Designing a nanobody against a DUF4019 domain

How can a binder cover a largely oily surface while also satisfying the polar backbone that runs through it? That was the problem posed by this site on a DUF4019 domain-containing protein from Gammaproteobacteria. Helices bearing leucine, valine and tryptophan lay beside strands of mixed hydrophobic and polar character. Burying nonpolar side chains generally helps association, but any polar group stripped of its water needs a new partner.

The target had this sequence: MKWVTVFLMSICSTLVYADSLLETSTEWLKLLDARAYRDGWNAAAPLLQSQVTEYEWATSVQAVRNPLGTLTARHLIKSTDHHELAAAPDGQYRILTFNSSFENKATATETVVLSKVNGQWLPAGYFVK

The starting binder was this nanobody: QVQLVESVGGLVQPGDSLRLSCAASGPNFSGYSMAWFRQVPGKEREFVSHINFAGSTDYADSVEGRFTISRDSAKRTVYLQMNTLAPEDTAAYYCAAGSPFVTNVDDPSSYASWGQGTLVTVSS

Modelled complex:
């Protein structure tokens, strides 16, 4: 009475290059959606952390997000590279734009700025229209 | 506090173009979000356009495709290129500066610094 069930899980050898920028942005946005603003600040790029305190960040994001109510939909519409931007400090930036919906705002545009720091992309800004 | 001064506006004809500039003085210009708003007498200020520190832009639906915001950190200046002007674009135009890192782009209360405004008149 020996059960030998060999499940050969054939792992597809297709390397799925998940858009790591999209994953980084959406994981960060989930912190904001959950009102975990301290965690959002802790995950942000040094550019952001050096210019606003955790408290100032939390207060500012709360003021922006509270009137919107709960997120109901979000999807990426644009992703652009910005390593020649004159307005920003020298460096590499990526900008992701989302169409989003909230309880109190049916049509919103969210923009996440990512900054490249030591080979990694970290969040450096959040804008909503 | 950053201080903002708009260029002189003007009187133009429908279909004309006009470029406004906004000179900034004070610390950290390159870090600010910069915006243009406009106001017709008797109405609230209306969002026109926004540019963040990384160069991403947003526009009001009424001006998208006709207006372009840009910035030049070396000159500490924000520009609004206004093409295909129409009588409904007649307003006082204001430059504004807000948080570098989080802004409700079309809400005037998100902006701490404001220019004095400049009048643009498009004759009918």
């Amino acid at each position: 009475m020996k059960w030998v069930t060999v499940f050969l899980m054939s792992i597809c050898s297709t390397l799925v290059y998940a858009d790591s920028l999209l994953e980084t942005s959406t994981e960060w946005l989930k912190l904001l959606d959950a009102r975990a603003y301290r965690d959002g600040w802790n995950a942000a790029a040094p550019l952001l952390q050096s210019q606003v305190t955790e408290y100032e960040w939390a207060t500012s994001v709360q003021a922006v997000r509270n009137p919107l109510g709960t997120l109901t939909a979000r999807h990426l519409i644009k992703s652009t590279d910005h390593h020649e931007l004159a307005a920003a400090p020298d460096g590499q930036y990526r900008i992701l734009t989302f169409n989003s919906s909230f309880e109190n705002k049916a049509t919103a545009t969210e923009t996440v700025v990512l900054s490249k720091v030591n080979g990694q992309w970290l969040p450096a800004g959040y804008f909503v229209k | 506090q950053v201080q903002l001064v708009e260029s002189v506006g003007g009187l133009v004809q429908p279909g004309d173009s006009l470029r406004l500039s906004c000179a900034a003085s004070g610390p950290n210009f390159s870090g600010y979000s910069m915006a243009w708003f406009r106001q017709v007498p008797g109405k609230e200020r209306e969002f026109v356009s926004h540019i963040n520190f990384a160069g991403s832009t947003d526009y009001a639906d009424s001006v998208e495709g006709r207006f372009t915001i840009s910035r030049d950190s070396a000159k500490r200046t924000v520009y609004l290129q206004m093409n295909t002007l129409a009588p409904e674009d007649t307003a006082a135009y204001y430059c504004a500066a807000g948080s570098p890192f989080v802004t409700n782009v079309d809400d005037p209360s998100s902006y701490a610094s404001w220019g004095q405004g400049t009048l643009v008149t498009v004759s009918s």

All structures and outcomes described here were computed predictions, plausible but not checked by measurement. Residues are numbered sequentially along each chain, without an antibody numbering scheme. Each variant was made by swapping residues in the template, meaning the best design so far.

In the starting model, the nanobody's third binding loop, CDR3, lay against the helices and made backbone hydrogen bonds with target Tyr126 and Val128. Its second loop, CDR2, covered the strands around target Ile95, Val113 and Phe127.

1. The complex formed by the target and the binder bearing Ser99 to Gly was predicted to be looser than with the template. Binder Ser99, in CDR3, had only grazed target Phe127, and the variant could not be placed reliably on the target. So slight a contact explained little, although glycine may have made the loop too flexible to hold its binding shape.

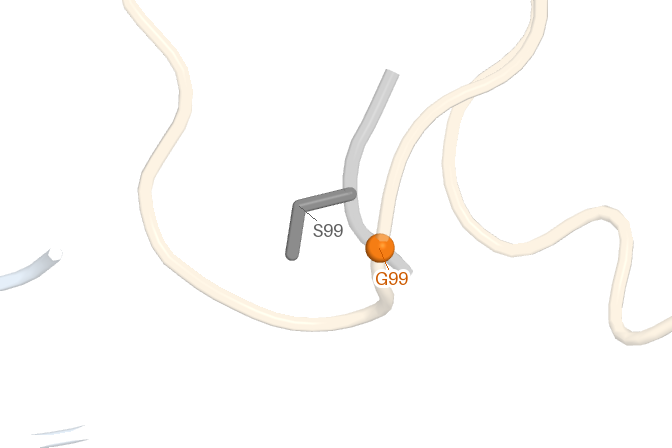
Binder Ser99 to Gly, with the old side chain gray and the new residue orange; target residues are blue in the close-ups, but none is near enough to appear here. Each close-up shows one of several predicted models, with close polar atoms joined by dashes; only those that persist from model to model count as bonds in the text.

2. Carrying Ala54 to Ser, Tyr59 to Gln and Asn104 to Asp, the binder formed an interaction predicted to be far weaker than the template's. In CDR2, Ala54 had rested on target Ile95 and Val113, and the backbone of Tyr59 had hydrogen-bonded to target Lys129. In CDR3, Asn104 had touched target Val64 and Val128. No dependable binding geometry emerged. Adding a hydroxyl and a charge beside hydrocarbon may have been costly, but no single swap could be blamed.

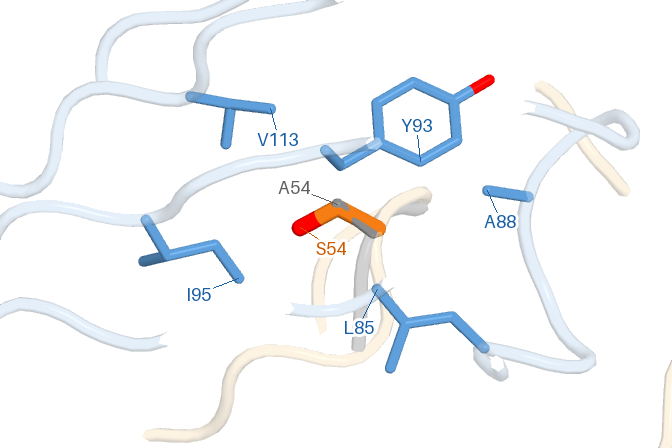
Binder Ala54 to Ser, with the variant laid onto the template's pose, near target Tyr93, Ile95 and Val113.

3. Asp58 to Gly, when placed in the template, shifted predicted binding very unfavorably. Binder Asp58, in CDR2, had lain against target Lys129, and without it the arrangement of the complex was uncertain. The swap probably removed a useful negative charge near the lysine, and it may also have loosened the neighboring backbone.

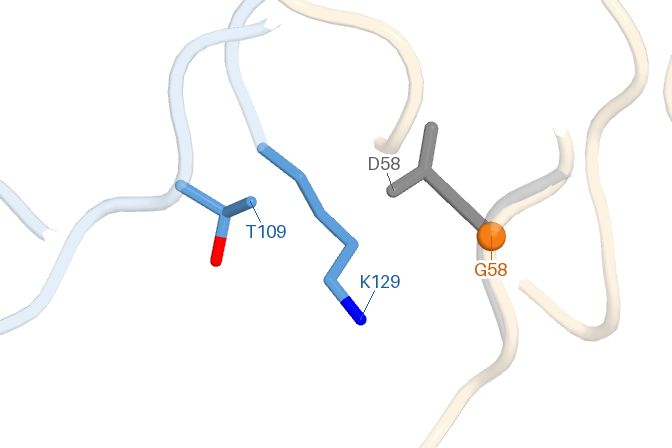
Binder Asp58 to Gly, overlaid on the template's pose, with target Thr109 and Lys129.

4. With the template as the baseline, Ala54 to Glu lowered predicted affinity. The glutamate kept the alanine's contact with target Val113 but exchanged target Ile95 for Leu85, while binder Phe53 lost its own contact with Val113. A carboxylate is expensive to remove from water, and this hydrophobic patch seemed to offer little in return.

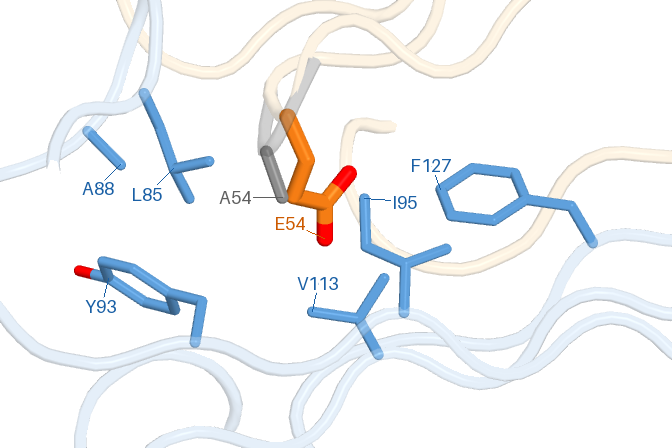
Binder Ala54 to Glu among target residues including Leu85, Ile95 and Val113.

5. In the variant with Ala54 to Gly, Phe101 to Tyr and Val102 to Ile, modelled recognition of the target was much poorer. In CDR3, Phe101 had nestled among target Leu47, Leu48, Gln51 and Val52, with a backbone hydrogen bond to target Tyr126. Binder Val102 had fitted against target Trp57, Ser60, Val61 and Val64. The variant gave no trustworthy structure of the complex. An extra hydroxyl and methyl may have crowded the helices, and glycine may have cost CDR2 some packing, but these effects could not be separated.

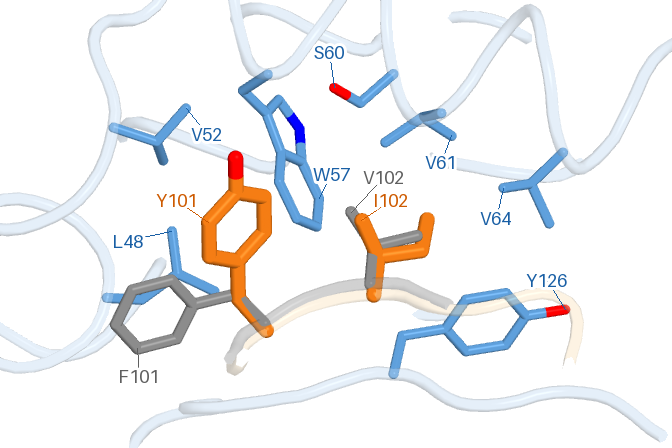
Binder Phe101 to Tyr and Val102 to Ile, near target Leu48, Val52, Trp57, Val61 and Tyr126.

6. The complex with the binder bearing Asp106 to Ser was expected to be far looser than with the template. Binder Asp106, in CDR3, had formed a salt bridge with target Lys105 and leaned on target Lys129. The serine variant had no well-defined placement. Losing the charge pair could have mattered in this template, as could a change in loop shape.

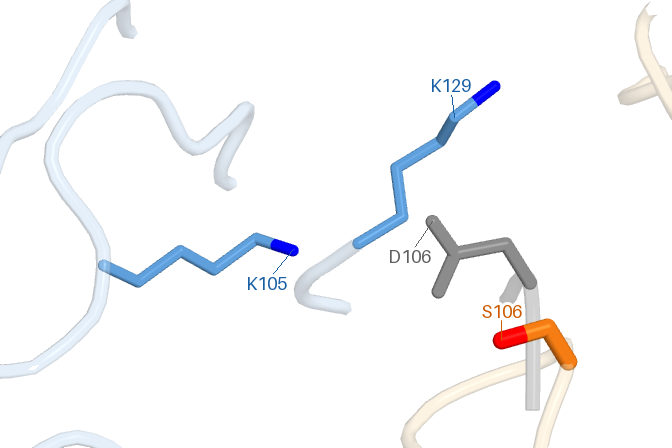
Binder Asp106 to Ser beside target Lys105 and Lys129.

7. Carrying Thr103 to Ala, the binder formed a much stronger predicted interaction than the template did. Like threonine, alanine at this CDR3 position made backbone hydrogen bonds with target Tyr126 and Val128 and touched target Phe127. Nearby, binder Val105 gained contact with target Phe127, while binder Asn104 lost contact with target Val128. Trimming a branched, polar side chain may have let the loop settle more comfortably against the strand. This variant became the template.

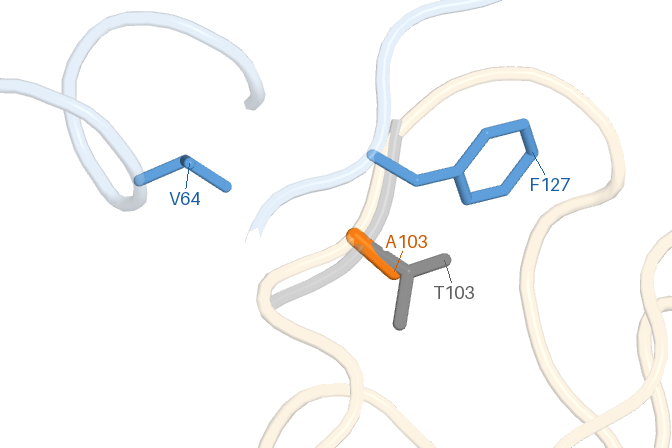
Binder Thr103 to Ala with target Val64 and Phe127.

8. Ser33 to Arg, Phe53 to Arg and Ala54 to Leu, when placed in the template, shifted computed binding sharply for the worse. Binder Phe53 had been surrounded by target Leu47, Ala88, Tyr93 and Val113, with a backbone hydrogen bond to Ala88. Arginine gave these up for a hydrogen bond to target Gln51 and contact with target Ala87. Binder Leu54 reached target Leu85, Ala88, Ile95 and Val113. In CDR1, Arg33 pressed on target Phe127, which serine had only brushed, while binder His50 and Asn52 lost contact with that ring. Removing the aromatic side chain at position 53 was a plausible cause, though it was not tested alone.

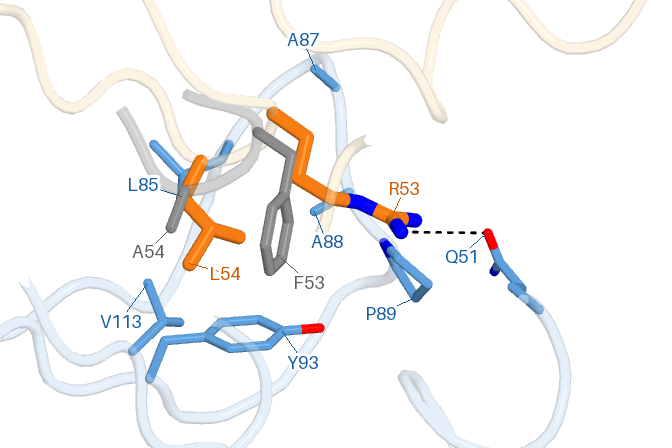
Binder Phe53 to Arg and Ala54 to Leu, near target Gln51, Leu85, Ala87, Ala88, Tyr93 and Val113.

9. Relative to the template, Val102 to Pro greatly lowered predicted affinity. Binder Val102 had sat against target Trp57, Ser60 and Val61, and the proline variant found no convincing fit. Proline is also nonpolar, but its ring restricts the backbone, which probably distorted CDR3 between residues that bonded to the target strand.

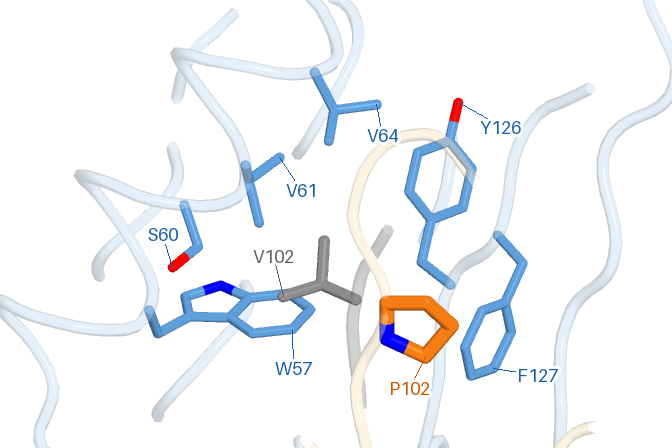
Binder Val102 to Pro, superimposed on the template's pose, near target Trp57, Ser60, Val61 and Val64.

10. In the Ala103 to Pro variant, recognition of the target was predicted to be far poorer. Binder Ala103 had paired its backbone with target Tyr126 and Val128, and the new contacts could not be assigned with confidence. Proline has no amide hydrogen to donate, so it probably broke that pairing.

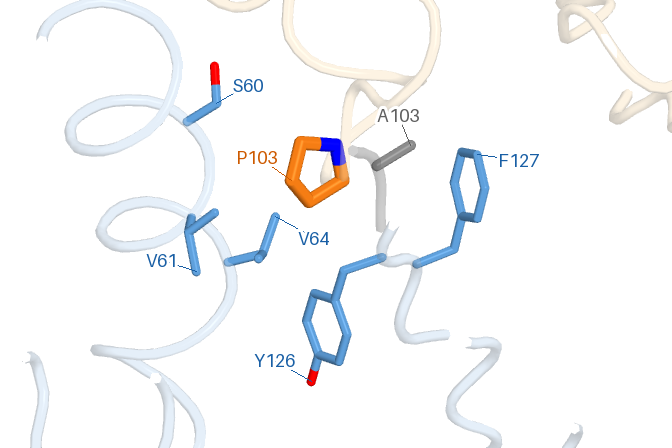
Binder Ala103 to Pro near target Val64, Tyr126 and Phe127.

11. The complex with the binder bearing Ala54 to Leu was predicted to be about as tight as with the template. Here binder Ala54 had touched target Tyr93 and Val113 and made a backbone hydrogen bond to target His82. Leucine kept the packing and added target Ile95, but lost the hydrogen bond. Binder Ser30 and Phe53 gained target Ala87, whereas Phe53 left target Tyr93 and Val113, and binder Ser56 left target Ile95. The larger side chain apparently took over surface that its neighbors had covered, for no net gain. The template kept alanine.

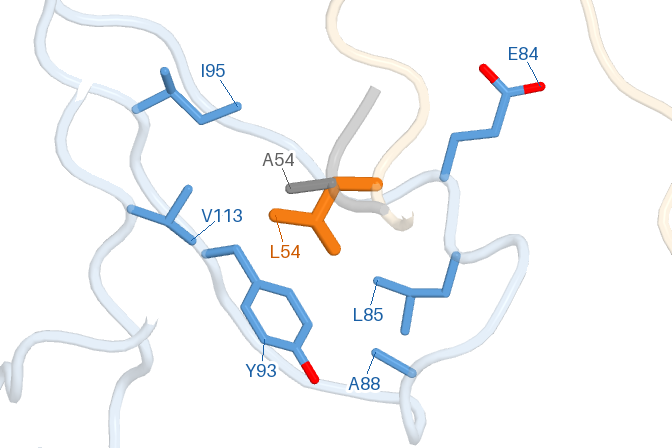
Binder Ala54 to Leu among target residues including Tyr93, Ile95 and Val113.

12. Carrying Asn52 to Phe, the binder formed a weaker modelled interaction than the template. Binder Asn52, in CDR2, had rested on target Phe127, and phenylalanine kept that contact while also reaching target Thr111. The contacts did not explain the decline, though the ring may have been too bulky for the loop.

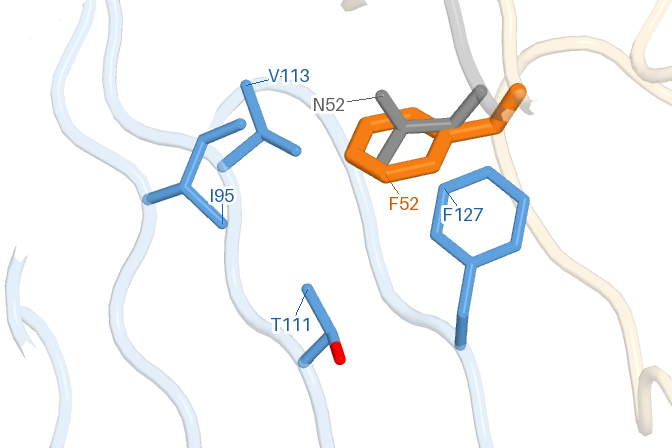
Binder Asn52 to Phe with target Ile95, Thr111, Val113 and Phe127.

13. His50 to Ile, Tyr59 to Glu and Phe101 to Glu, when placed in the template, caused a large unfavorable shift in predicted binding. In CDR2, His50 had touched target Phe127 and the Tyr59 backbone had bonded to target Lys129, while binder Phe101 had occupied the patch around target Leu47 and Leu48. How the variant would sit was unresolved. A charge among those leucines was a likely liability, but the other swaps could have contributed.

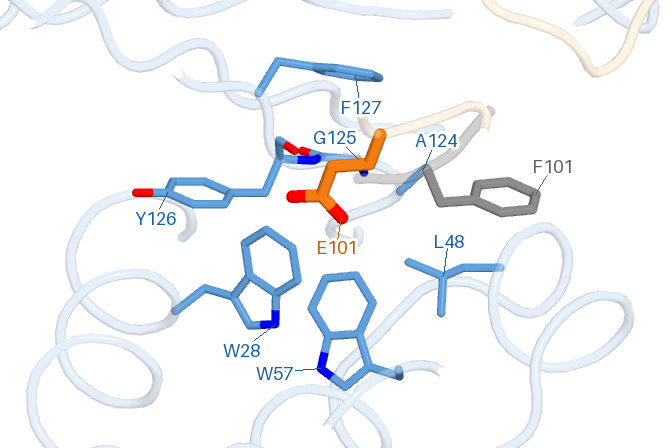
Binder Phe101 to Glu, laid onto the template's pose, near target Leu48, Trp57 and Tyr126.

14. With the template as the baseline, Asp106 to Gly raised predicted affinity. In this template, binder Asp106 only skimmed target Lys105 and Lys129, without the starting design's salt bridge, and glycine made no lasting target contact. The benefit may have come from shedding a poorly paired charge or easing a backbone turn. Serine had fared badly here, but both the replacement and the template differed, so either could account for the contrast. This variant became the template.

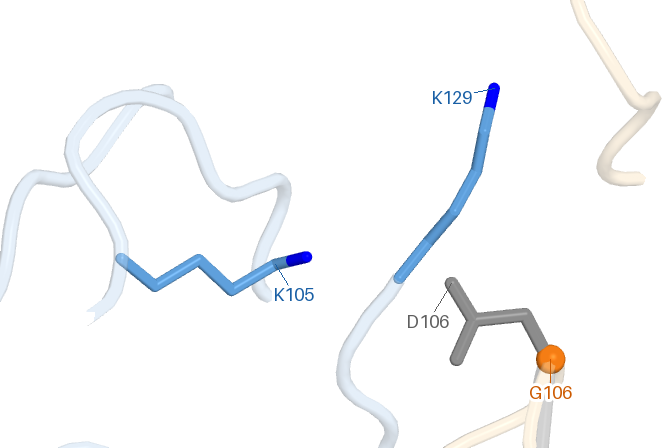
Binder Asp106 to Gly beside target Lys105 and Lys129.

15. In the variant with Gly55 to Ala, Ser99 to Asn and Asn104 to Ala, predicted recognition was better than with the template. In CDR2, Ala55 lightly touched target His82 and Ala87, where glycine had grazed His82 and Leu85. Binder Asn99 brushed target Ser60 as well as Phe127, and binder Ala104 kept the contact with target Val64. Elsewhere, binder Phe53 gained target Ala124. The swaps may have steadied the loops or better matched the nonpolar valine, but none could be credited alone. All were carried forward.

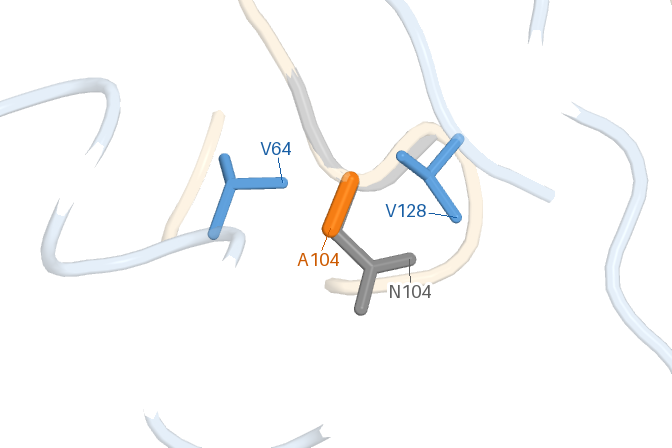
Binder Asn104 to Ala with target Val64 and Val128.

The best design overall combined Gly55 to Ala, Ser99 to Asn, Thr103 to Ala, Asn104 to Ala and Asp106 to Gly. Its interface was modelled with confidence, and it was predicted to bind far better than the starting nanobody.

Its sequence was: QVQLVESVGGLVQPGDSLRLSCAASGPNFSGYSMAWFRQVPGKEREFVSHINFAASTDYADSVEGRFTISRDSAKRTVYLQMNTLAPEDTAAYYCAAGNPFVAAVGDPSSYASWGQGTLVTVSS

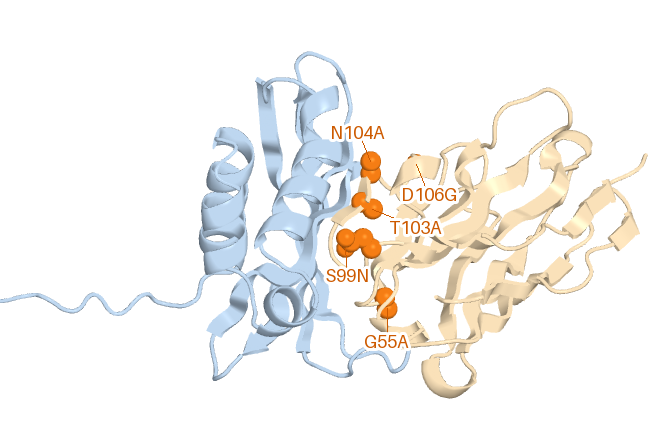
The whole final complex, with the target pale blue, the binder pale orange and the side chains that differ from the start shown as orange spheres.

The predictions favored a binder whose CDR3 backbone, at positions 101, 103 and 105, paired with target Tyr126 and Val128. Its side chains were best kept nonpolar, with Phe101 and Val102 against the helices, Val105 along the strand and a small alanine at 103, the largest gain from a single swap. With that alanine present, glycine was preferred to aspartate at 106.

In CDR2, the favored design kept aromatic Phe53 in its hydrophobic surroundings, an uncharged residue at 54, where alanine and leucine served about equally, His50 and Asn52 against target Phe127, and acidic Asp58 beside target Lys129. The predictions argued against proline at binder positions 102 and 103, glycine at 58 and 99, a bulky ring at 52, and charged side chains facing the target's oily patches.